# Shaping an antibody against V-type sodium ATPase subunit G

A phenylalanine at the end of a helix is the most distinctive residue of this site on V-type sodium ATPase subunit G from Enterococcus hirae.

Target sequence: MTYKIGVVGDKDSVSPFRLFGFDVQHGTTKTEIRKTIDEMAKNEYGVIYITEQCANLVPETIERYKGQLTPAIILIPSHQGTLGIGLEEIQNSVEKAVGQNIL

Starting antibody Fv: VH: QVQLVQSGAEVKKPGSSVKVSCKASGGSLSNYAIHWVRQAPGQGLEWIGRIVPILDYINYNQKFKGRATITADKSTSTAYMELSSLRSEDTAVYYCARITLFPPDDPAYWGQGTLVTVSS VL: QIQLTQSPSSLSASVGDRVTITCSASSSDGLVYWYQQKPGKAPKAWIYYYSKLASGVPSRFSGSGSGTDYTLTISSLQPEDFATYYCQQVGSASTTFGGGTKVEIK

Structure prediction before any mutation:
């Protein structure tokens, strides 16, 4: 099964995810972030990573997708650098989003 | 220390396919991006594609879409790149490279290279 | 697809010279890496994230730049710096290498 993975946040926190081919989007306003997440959801993204800072601007958008299988929305730390996110956390979230056959 | 060991050199005829393997020794491929890059004799580096094996997440250089197939076998810690419909201009050394997302000071490790020669 | 123009294609310099290699991208969307390759060997990561030196890289090397224009600088060229240097831009969908710069030491 083919799926897309998105990352939304400030440039410094999210740019390193380009190394893995994730769709990196920068957002700073409530309107920008909501639009980006909603567009990714329409385009069948399996996982959306979002920085805590950006997630705090759009709690209603996060809640809208909480009960859905996809996209799985996963908060990552809002801090300088890209610390604390392991690929095992990414895989766990994808498995929730698309079932158990990620292999 | 992790080493990437690639399959041996191959000689192929035009129109055939080649499948190059890249095995992690002393570690795993699952937590890394594996890039495939080639270098024709006397030429620069050309990116073919990338896989993130733990996610089975794959991207291709548009030039190779339809001819290149990148896969990984997590149980054997081996990545594969298959190139079909070979032409003489596909003659090159093919490299795999492991790149970590974190930490940023973990260097990319490259395999030793696999020479693929396409000739009549 | 992203275009990545690297210059010069080759240069020759004396030990102790300051050497600068440039890399210009058609798009600012991506990360920039630099690699060193010696004849007959696989490339080695040299500079990543624009300016961070890979482990074991001498401090005479530096990287800089932003947007579409990036440089690799060797402040005082040494005999072991003879190699070809490649820039790479890593974008979300694709990755592109520059054409390489061969550094020869007189």
């Amino acid at each position: 099964m083919t799926y897309k993975i998105g990352v939304v946040g400030d440039k410094d926190s999210v740019s390193p995810f380009r190394l893995f081919g994730f769709d990196v989007q920068h957002g700073t306003t409530k309107t920008e972030i909501r639009k980006t997440i909603d567009e990714m959801a329409k385009n069948e993204y399996g996982v959306i990573y979002i920085t805590e800072q950006c997630a705090n601007l759009v709690p209603e958008t996060i809640e809208r997708y909480k009960g859905q299988l996809t996209p799985a929305i996963i908060l990552i730390p809002s801090h300088q650098g890209t610390l604390g996110i392991g690929l095992e956390e990414i895989q766990n979230s994808v498995e929730k989003a698309v079932g158990q056959n990620i292999l | 220390q992790v080493q990437l060991v690639q399959s041996g050199a191959e000689v192929k005829k035009p129109g055939s396919s080649v499948k190059v393997s890249c095995k992690a020794s002393g570690g795993s491929l699952s937590n890394y991006a594996i890039h495939w890059v080639r270098q024709a004799p006397g030429q620069g580096l050309e990116w073919i594609g990338r896989i993130v094996p733990i996610l089975d997440y794959i991207n291709y250089n548009q030039k190779f879409k339809g001819r290149a197939t990148i896969t990984a076998d997590k149980s054997t810690s081996t990545a594969y790149m298959e190139l079909s419909s070979l032409r003489s201009e596909d003659t090159a050394v093919y490299y795999c490279a492991r790149i970590t997302l974190f930490p940023p000071d973990d260097p990319a490790y490259w395999g030793q290279g696999t020479l693929v020669t396409v000739s009549s | 697809q992203i275009q990545l123009t690297q210059s010069p294609s080759s240069l020759s310099a004396s030990v102790g010279d300051r050497v600068t290699i440039t890399c210009s991208a058609s798009s600012s969307d991506g990360l920039v890496y630099w690699y060193q390759q010696k004849p007959g060997k696989a490339p080695k990561a040299w500079i990543y994230y624009y300016s961070k030196l890979a482990s074991g890289v001498p401090s005479r090397f530096s990287g800089s730049g932003s947007g579409t224009d990036y440089t690799l600088t060797i402040s005082s060229l040494q005999p072991e710096d003879f190699a070809t240097y490649y820039c790479q831009q890593v974008g979300s969908a694709s990755t592109t290498f520059g054409g390489g710069t061969k550094v020869e030491i007189k």

Binder residues carry H: for the heavy chain or L: for the light chain, target residues have no prefix, and numbering is sequential along each chain. All structures and outcomes here are computed, and nobody has measured binding.

## H:I54Q + L:G91D + L:S92W

What do a polar CDR-H2 residue and a bulkier, acidic CDR-L3 do? Predicted affinity falls. Neither the start nor the variant docks reliably, so contacts cannot say why.

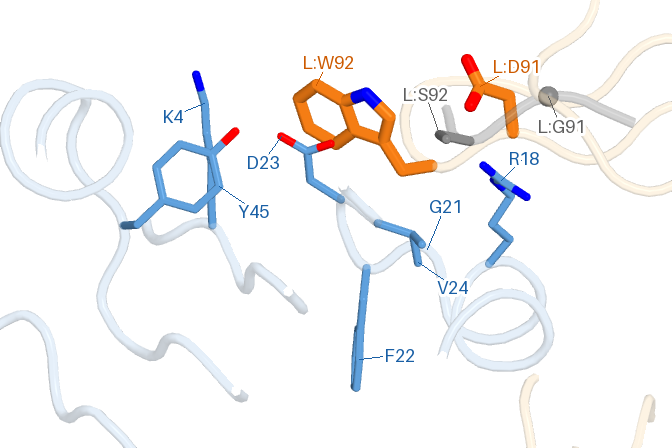
L:S92W and L:G91D with target R18, F22 and D23, showing old side chains in gray, new ones in orange and the target in blue. Each close-up shows one of several predicted models, with close polar atoms joined by dashes; some don't hold up in repeat predictions, and the text doesn't count them.

## H:L55F + H:Y57W + L:S92N

How do larger CDR-H2 aromatics fare alongside a CDR-L3 amide? They are predicted to be harmful as a set, with no dependable pose to explain it.

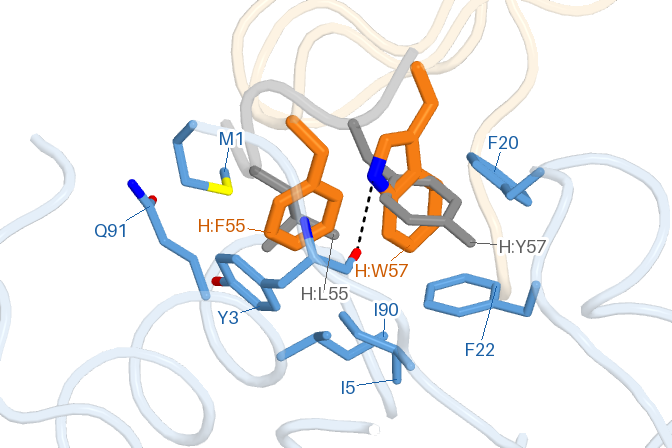
H:Y57W and H:L55F with target Y3, F20 and F22.

## H:L101V + H:F102L + L:V90L

What if CDR-H3 loses hydrophobic bulk while CDR-L3 gains some? Computed binding goes down, and the antibody's placement stays uncertain.

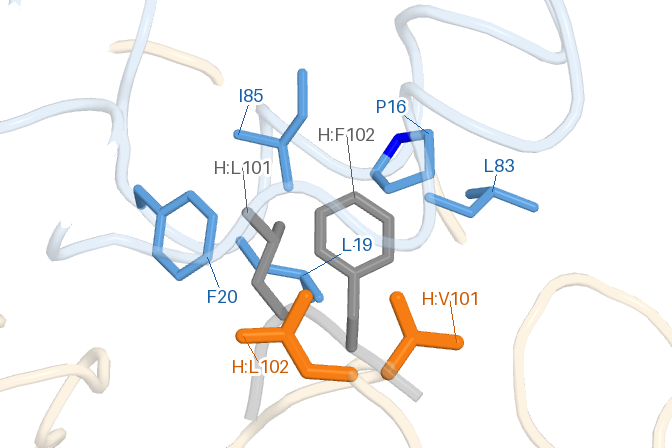
H:L101V and H:F102L with target P16, L19 and F20, the old binder overlaid on the new pose.

## H:I54F + L:D29E

Do a ring in CDR-H2 and a longer acid in CDR-L1 matter? Together they lower predicted affinity, again without trustworthy contacts.

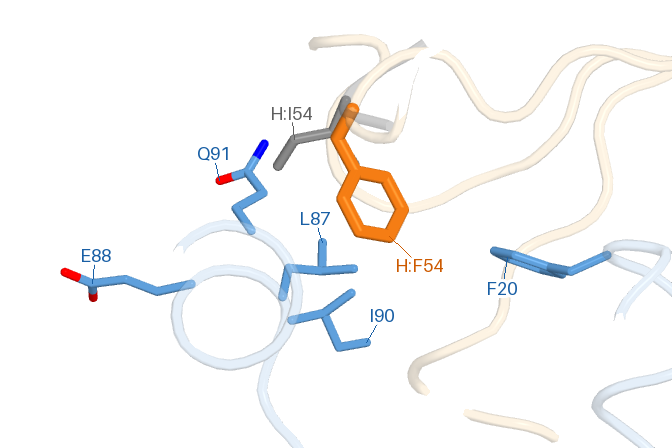
H:I54F with target F20, L87 and I90.

## H:A33V + H:F102T

What comes of enlarging a CDR-H1 alanine and trading a CDR-H3 ring for threonine? Computed binding is about the same. Docking remains unresolved, and neither change is kept.

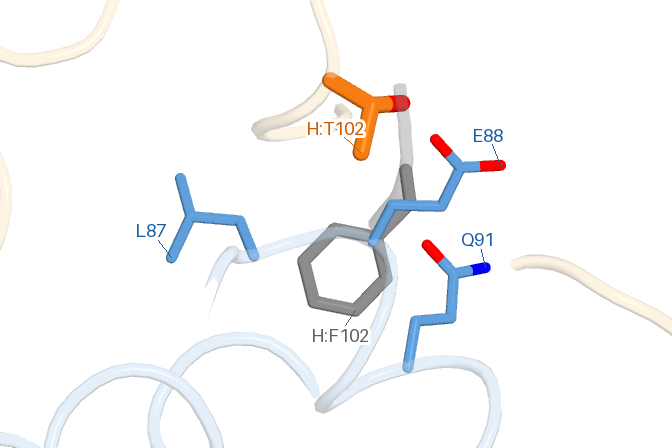
H:F102T with target L87, E88 and Q91, the old binder overlaid on the new pose.

## H:R50F + H:L101Y

What if aromatics replace a CDR-H2 arginine and a CDR-H3 leucine? The pair is predicted to be harmful, for reasons the uncertain pose leaves open. The start remains the current lead.

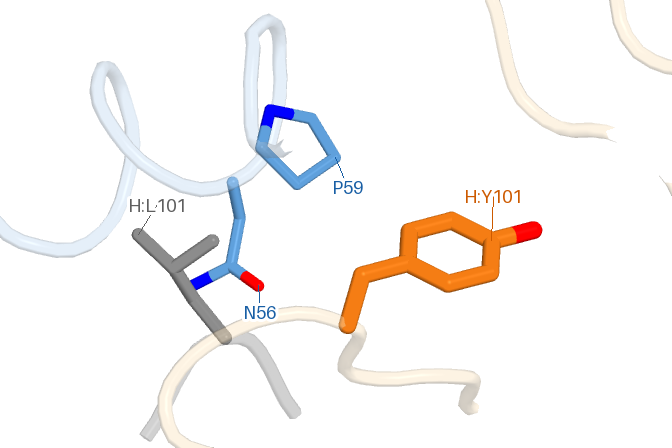
H:L101Y with target N56 and P59, the old binder overlaid on the new pose.

## H:P103S + L:D29E + L:V90F

What follows when CDR-H3 loses a proline, the CDR-L1 acid lengthens and CDR-L3 gains a ring? Predicted affinity rises, making this the current lead.

A credible pose appears. L:E29 forms a salt bridge with R18, L:F90 rests against R18 and L19, and H:S103 has no consistent partner. A ring plausibly suits the leucine and the arginine's hydrocarbon stem. L:D29E also belongs to an earlier losing pair, and no single change can take the credit.

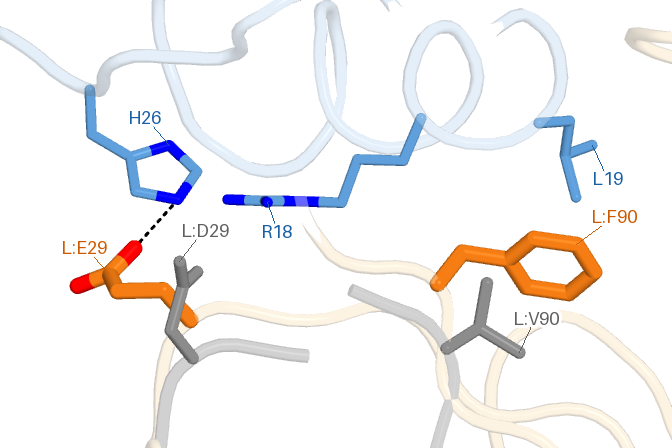
L:V90F and L:D29E with target R18, L19 and H26.

## H:N31Y + H:I99F

How do new aromatics in CDR-H1 and CDR-H3 perform? This step is predicted to be helpful, and both carry forward.

H:N31 only grazes F20, L87 and Q91, whereas H:Y31 leans on E95. H:F99 keeps the isoleucine's contact with L19, while L:Y49 loses its own. The broader side chain may cover L19 better, though its effect is not isolated.

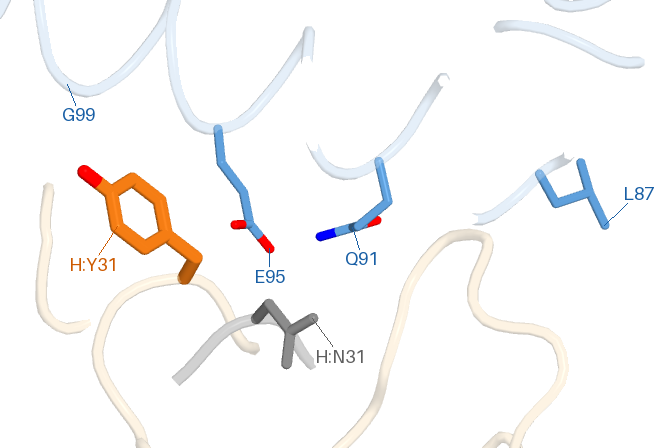
H:N31Y with target L87, Q91 and E95.

## H:Y31N + H:I54F + H:F102T

What if CDR-H1 and CDR-H3 each lose a ring and CDR-H2 gains one? Predicted affinity holds about level, so the current lead stays.

H:N31 hydrogen-bonds to E95, and H:F54 reaches F20, V94 and V98, where isoleucine only brushes V98. H:T102 stays against L87, I90 and Q91 but gives up P16 and F17. Gains and losses may cancel.

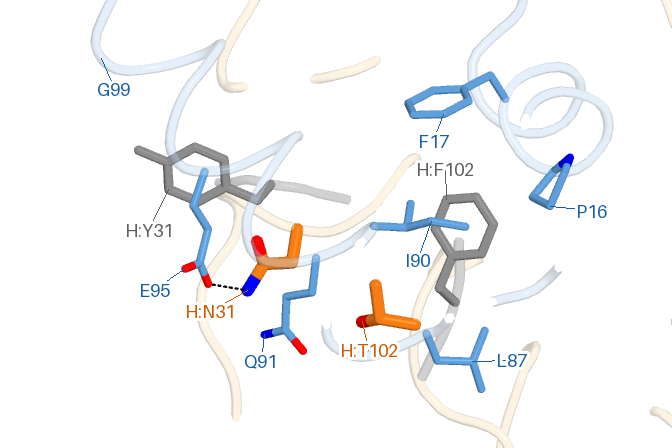
H:F102T and H:Y31N with target P16, F17, Q91 and E95.

## H:R50L + H:F102L + L:Y50W

What do leucines in CDR-H2 and CDR-H3 do alongside a CDR-L2 tryptophan? Computed binding goes up, and all three join the current lead.

H:L50 still contacts F20, without arginine's hydrogen bond to its backbone. L:W50 lies against K11 and S15, where tyrosine hardly reaches K11. H:L102 surrenders the phenylalanine's broad packing and merely skims L83, G84 and L87. Elsewhere, hydrogen bonds form from H:N59 to the G21 backbone and from L:S92 to D23. These, or removing a charge beside F20, may outweigh the loss.

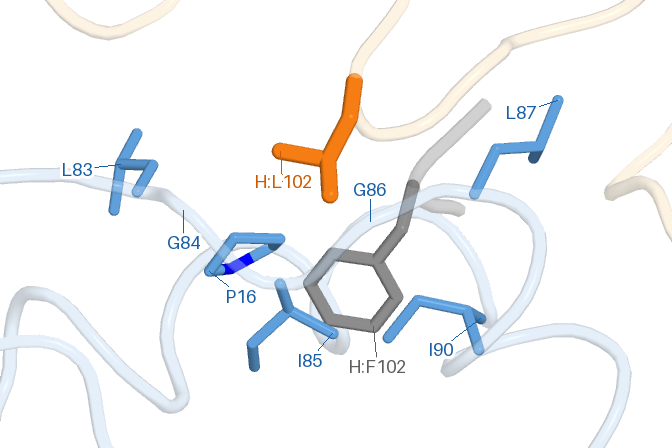
H:F102L with target P16, L83, G84 and L87.

## H:A33F + H:Y57W + L:S92T

How does the interface take larger residues in CDR-H1, CDR-H2 and CDR-L3? Predicted affinity falls sharply, and no reliable pose remains.

In the current lead, H:A33 sits against F20, H:Y57 nestles among Y3, I5, G21 and F22, and L:S92 hydrogen-bonds to D23 and the V24 backbone. Crowding at any of these could be responsible.

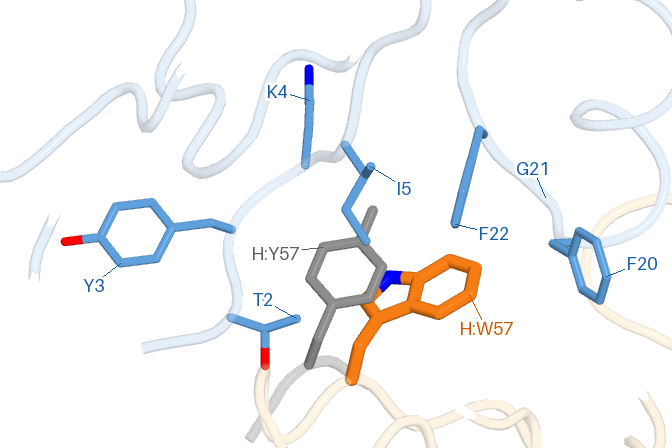
H:Y57W with target Y3, I5, G21 and F22.

## H:Y31N + H:L50R + L:W50N

What if two heavy-chain positions revert and the CDR-L2 tryptophan becomes asparagine? Computed binding probably goes down, and the changes are dropped.

H:N31 stays marginal, and H:R50 regains its bond to the F20 backbone. However, L:N50 lets go of K11 and S15, and hydrogen bonds to G21, R18 and D23 disappear, which may cost more than arginine restores.

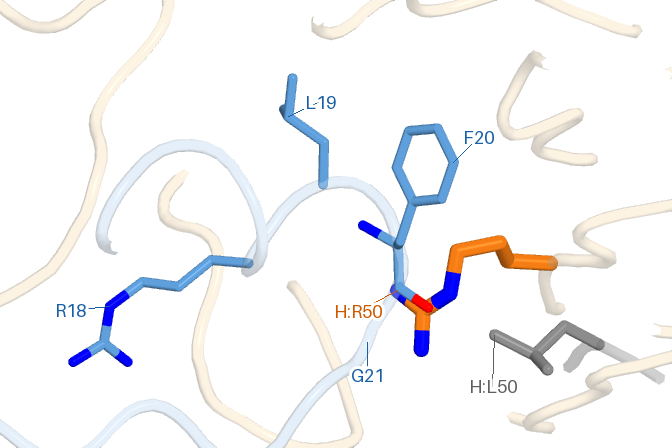
H:L50R with target L19, F20 and G21.

## H:Y31M + H:A33V + H:L50Y

What happens with methionine and valine in CDR-H1 and tyrosine in CDR-H2? The combination is predicted to be very harmful.

H:M31 engages F20, F22 and V94, but H:V33 only grazes F20 and H:Y50 shifts to G21. The bonds from H:H35 to L19 and H:L55 to Y3 vanish. Extra bulk at H:33 and H:50 may unseat F20, although H:A33V appears harmless in an earlier, poorly docked pair.

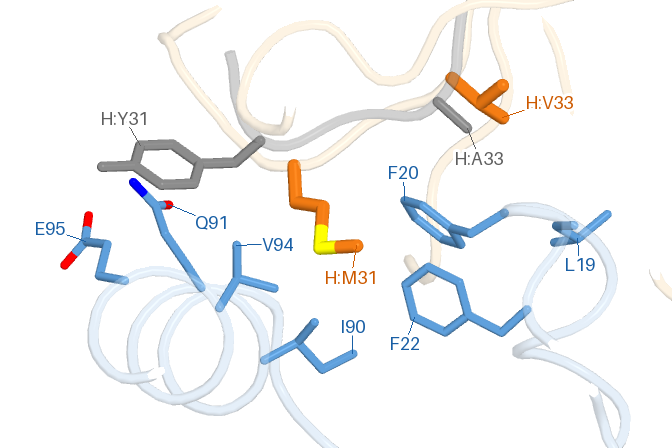
H:Y31M and H:A33V with target L19, F20, F22 and V94.

## H:Y31N + H:L101V + L:W50A

What does trimming CDR-H1, CDR-H3 and CDR-L2 do? It is predicted to be harmless but brings no gain, so the current lead stands.

H:N31 remains peripheral and L:A50 loses K11 and S15. H:V101 keeps P16 and F20 while adding Q91 and V94, perhaps in compensation. The tryptophan thus seems dispensable in this setting.

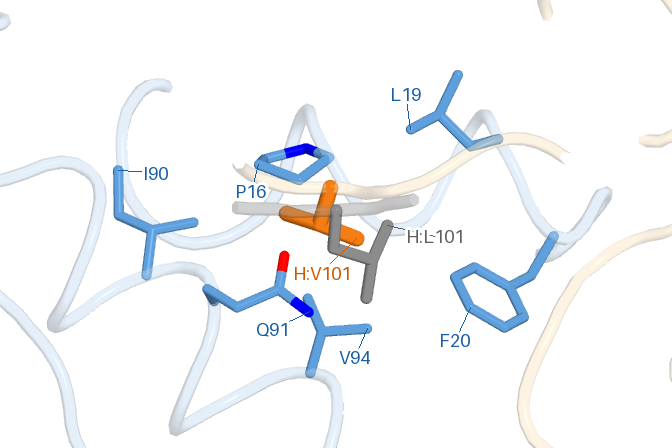
H:L101V with target P16, F20, Q91 and V94, the old binder overlaid on the new pose.

## H:H35W + L:Y33L + L:W50I

What if CDR-H1 gains a tryptophan while CDR-L1 and CDR-L2 swap rings for branched chains? Computed binding goes down steeply.

H:W35 keeps histidine's bond to the L19 backbone and adds packing, and L:L33 still meets L19. Yet L:I50 disengages, H:F99 leaves L19, and H:L55 and H:Y57 lose contacts with Y3. The bulky indole may shift the whole fit.

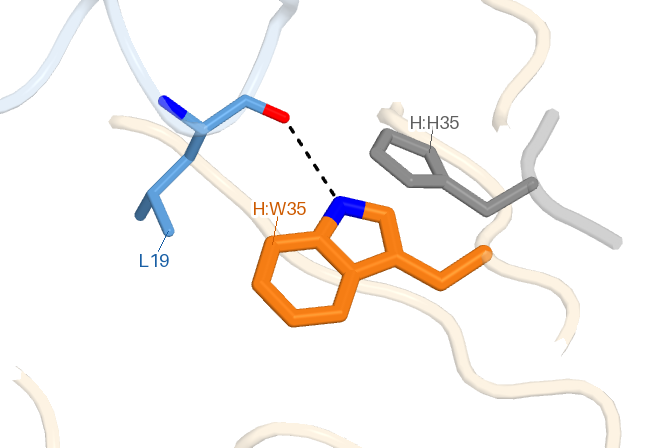
H:H35W with target L19.

## H:Y31N + H:Y57I + H:L102Y

What results from removing tyrosines in CDR-H1 and CDR-H2 and adding one in CDR-H3? Predicted affinity falls slightly, leaving the current lead in place.

H:I57 retains F22 but loses Y3, I5 and the bond to the G21 backbone. H:Y102 meets G81, and H:N31 makes only glancing contact. New packing of H:V52 and H:I54 against L87 may soften the loss.

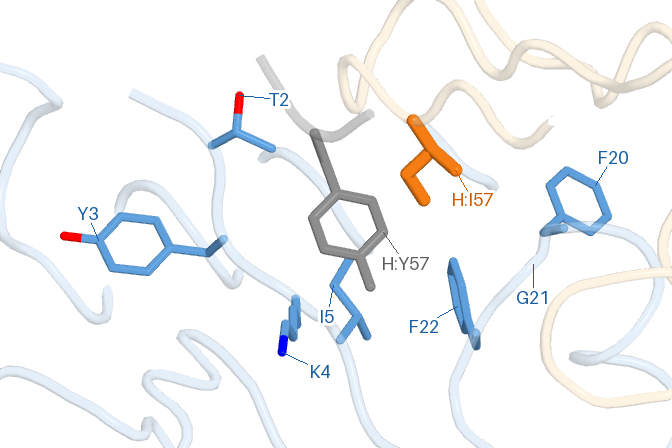
H:Y57I with target Y3, I5, G21 and F22.

## What this target wants

The best design carries H:N31Y + H:R50L + H:I99F + H:F102L + H:P103S + L:D29E + L:Y50W + L:V90F. Its predicted binding is far better than the start's, with moderate confidence in the interface.

Final design: VH: QVQLVQSGAEVKKPGSSVKVSCKASGGSLSYYAIHWVRQAPGQGLEWIGLIVPILDYINYNQKFKGRATITADKSTSTAYMELSSLRSEDTAVYYCARFTLLSPDDPAYWGQGTLVTVSS VL: QIQLTQSPSSLSASVGDRVTITCSASSSEGLVYWYQQKPGKAPKAWIYYWSKLASGVPSRFSGSGSGTDYTLTISSLQPEDFATYYCQQFGSASTTFGGGTKVEIK

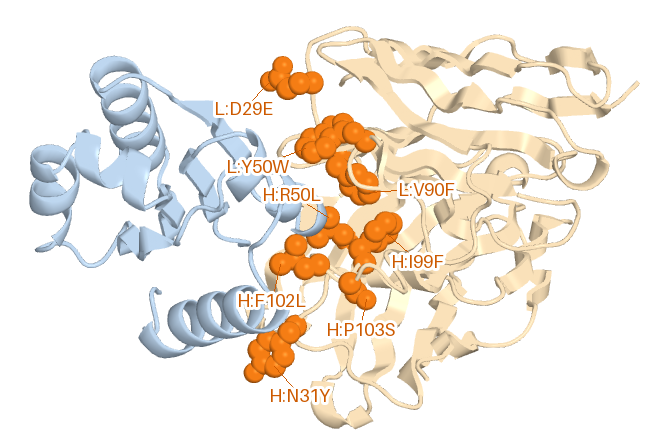
The final complex, with the target pale blue, the binder pale orange and changed side chains as orange spheres.

The predictions favor a hydrophobic surround for L19 and F20. Aromatics at H:F99, L:Y33 and L:F90 cover L19, while small H:A33 and aliphatic H:L50, H:V52 and H:L101 accommodate F20. Alongside, H:L55 and the ring of H:Y57 engage Y3 and F22.

They also favor compact hydrogen-bonding residues: H:H35 and H:N59 for the backbones of L19 and G21, the L:G91 backbone for R18, and L:S92 for D23 and V24. H:31, H:102 and L:50 appear more tolerant. The main thing to avoid is added bulk at H:33, H:35 and H:50, since every large predicted loss includes some, although always together with other changes.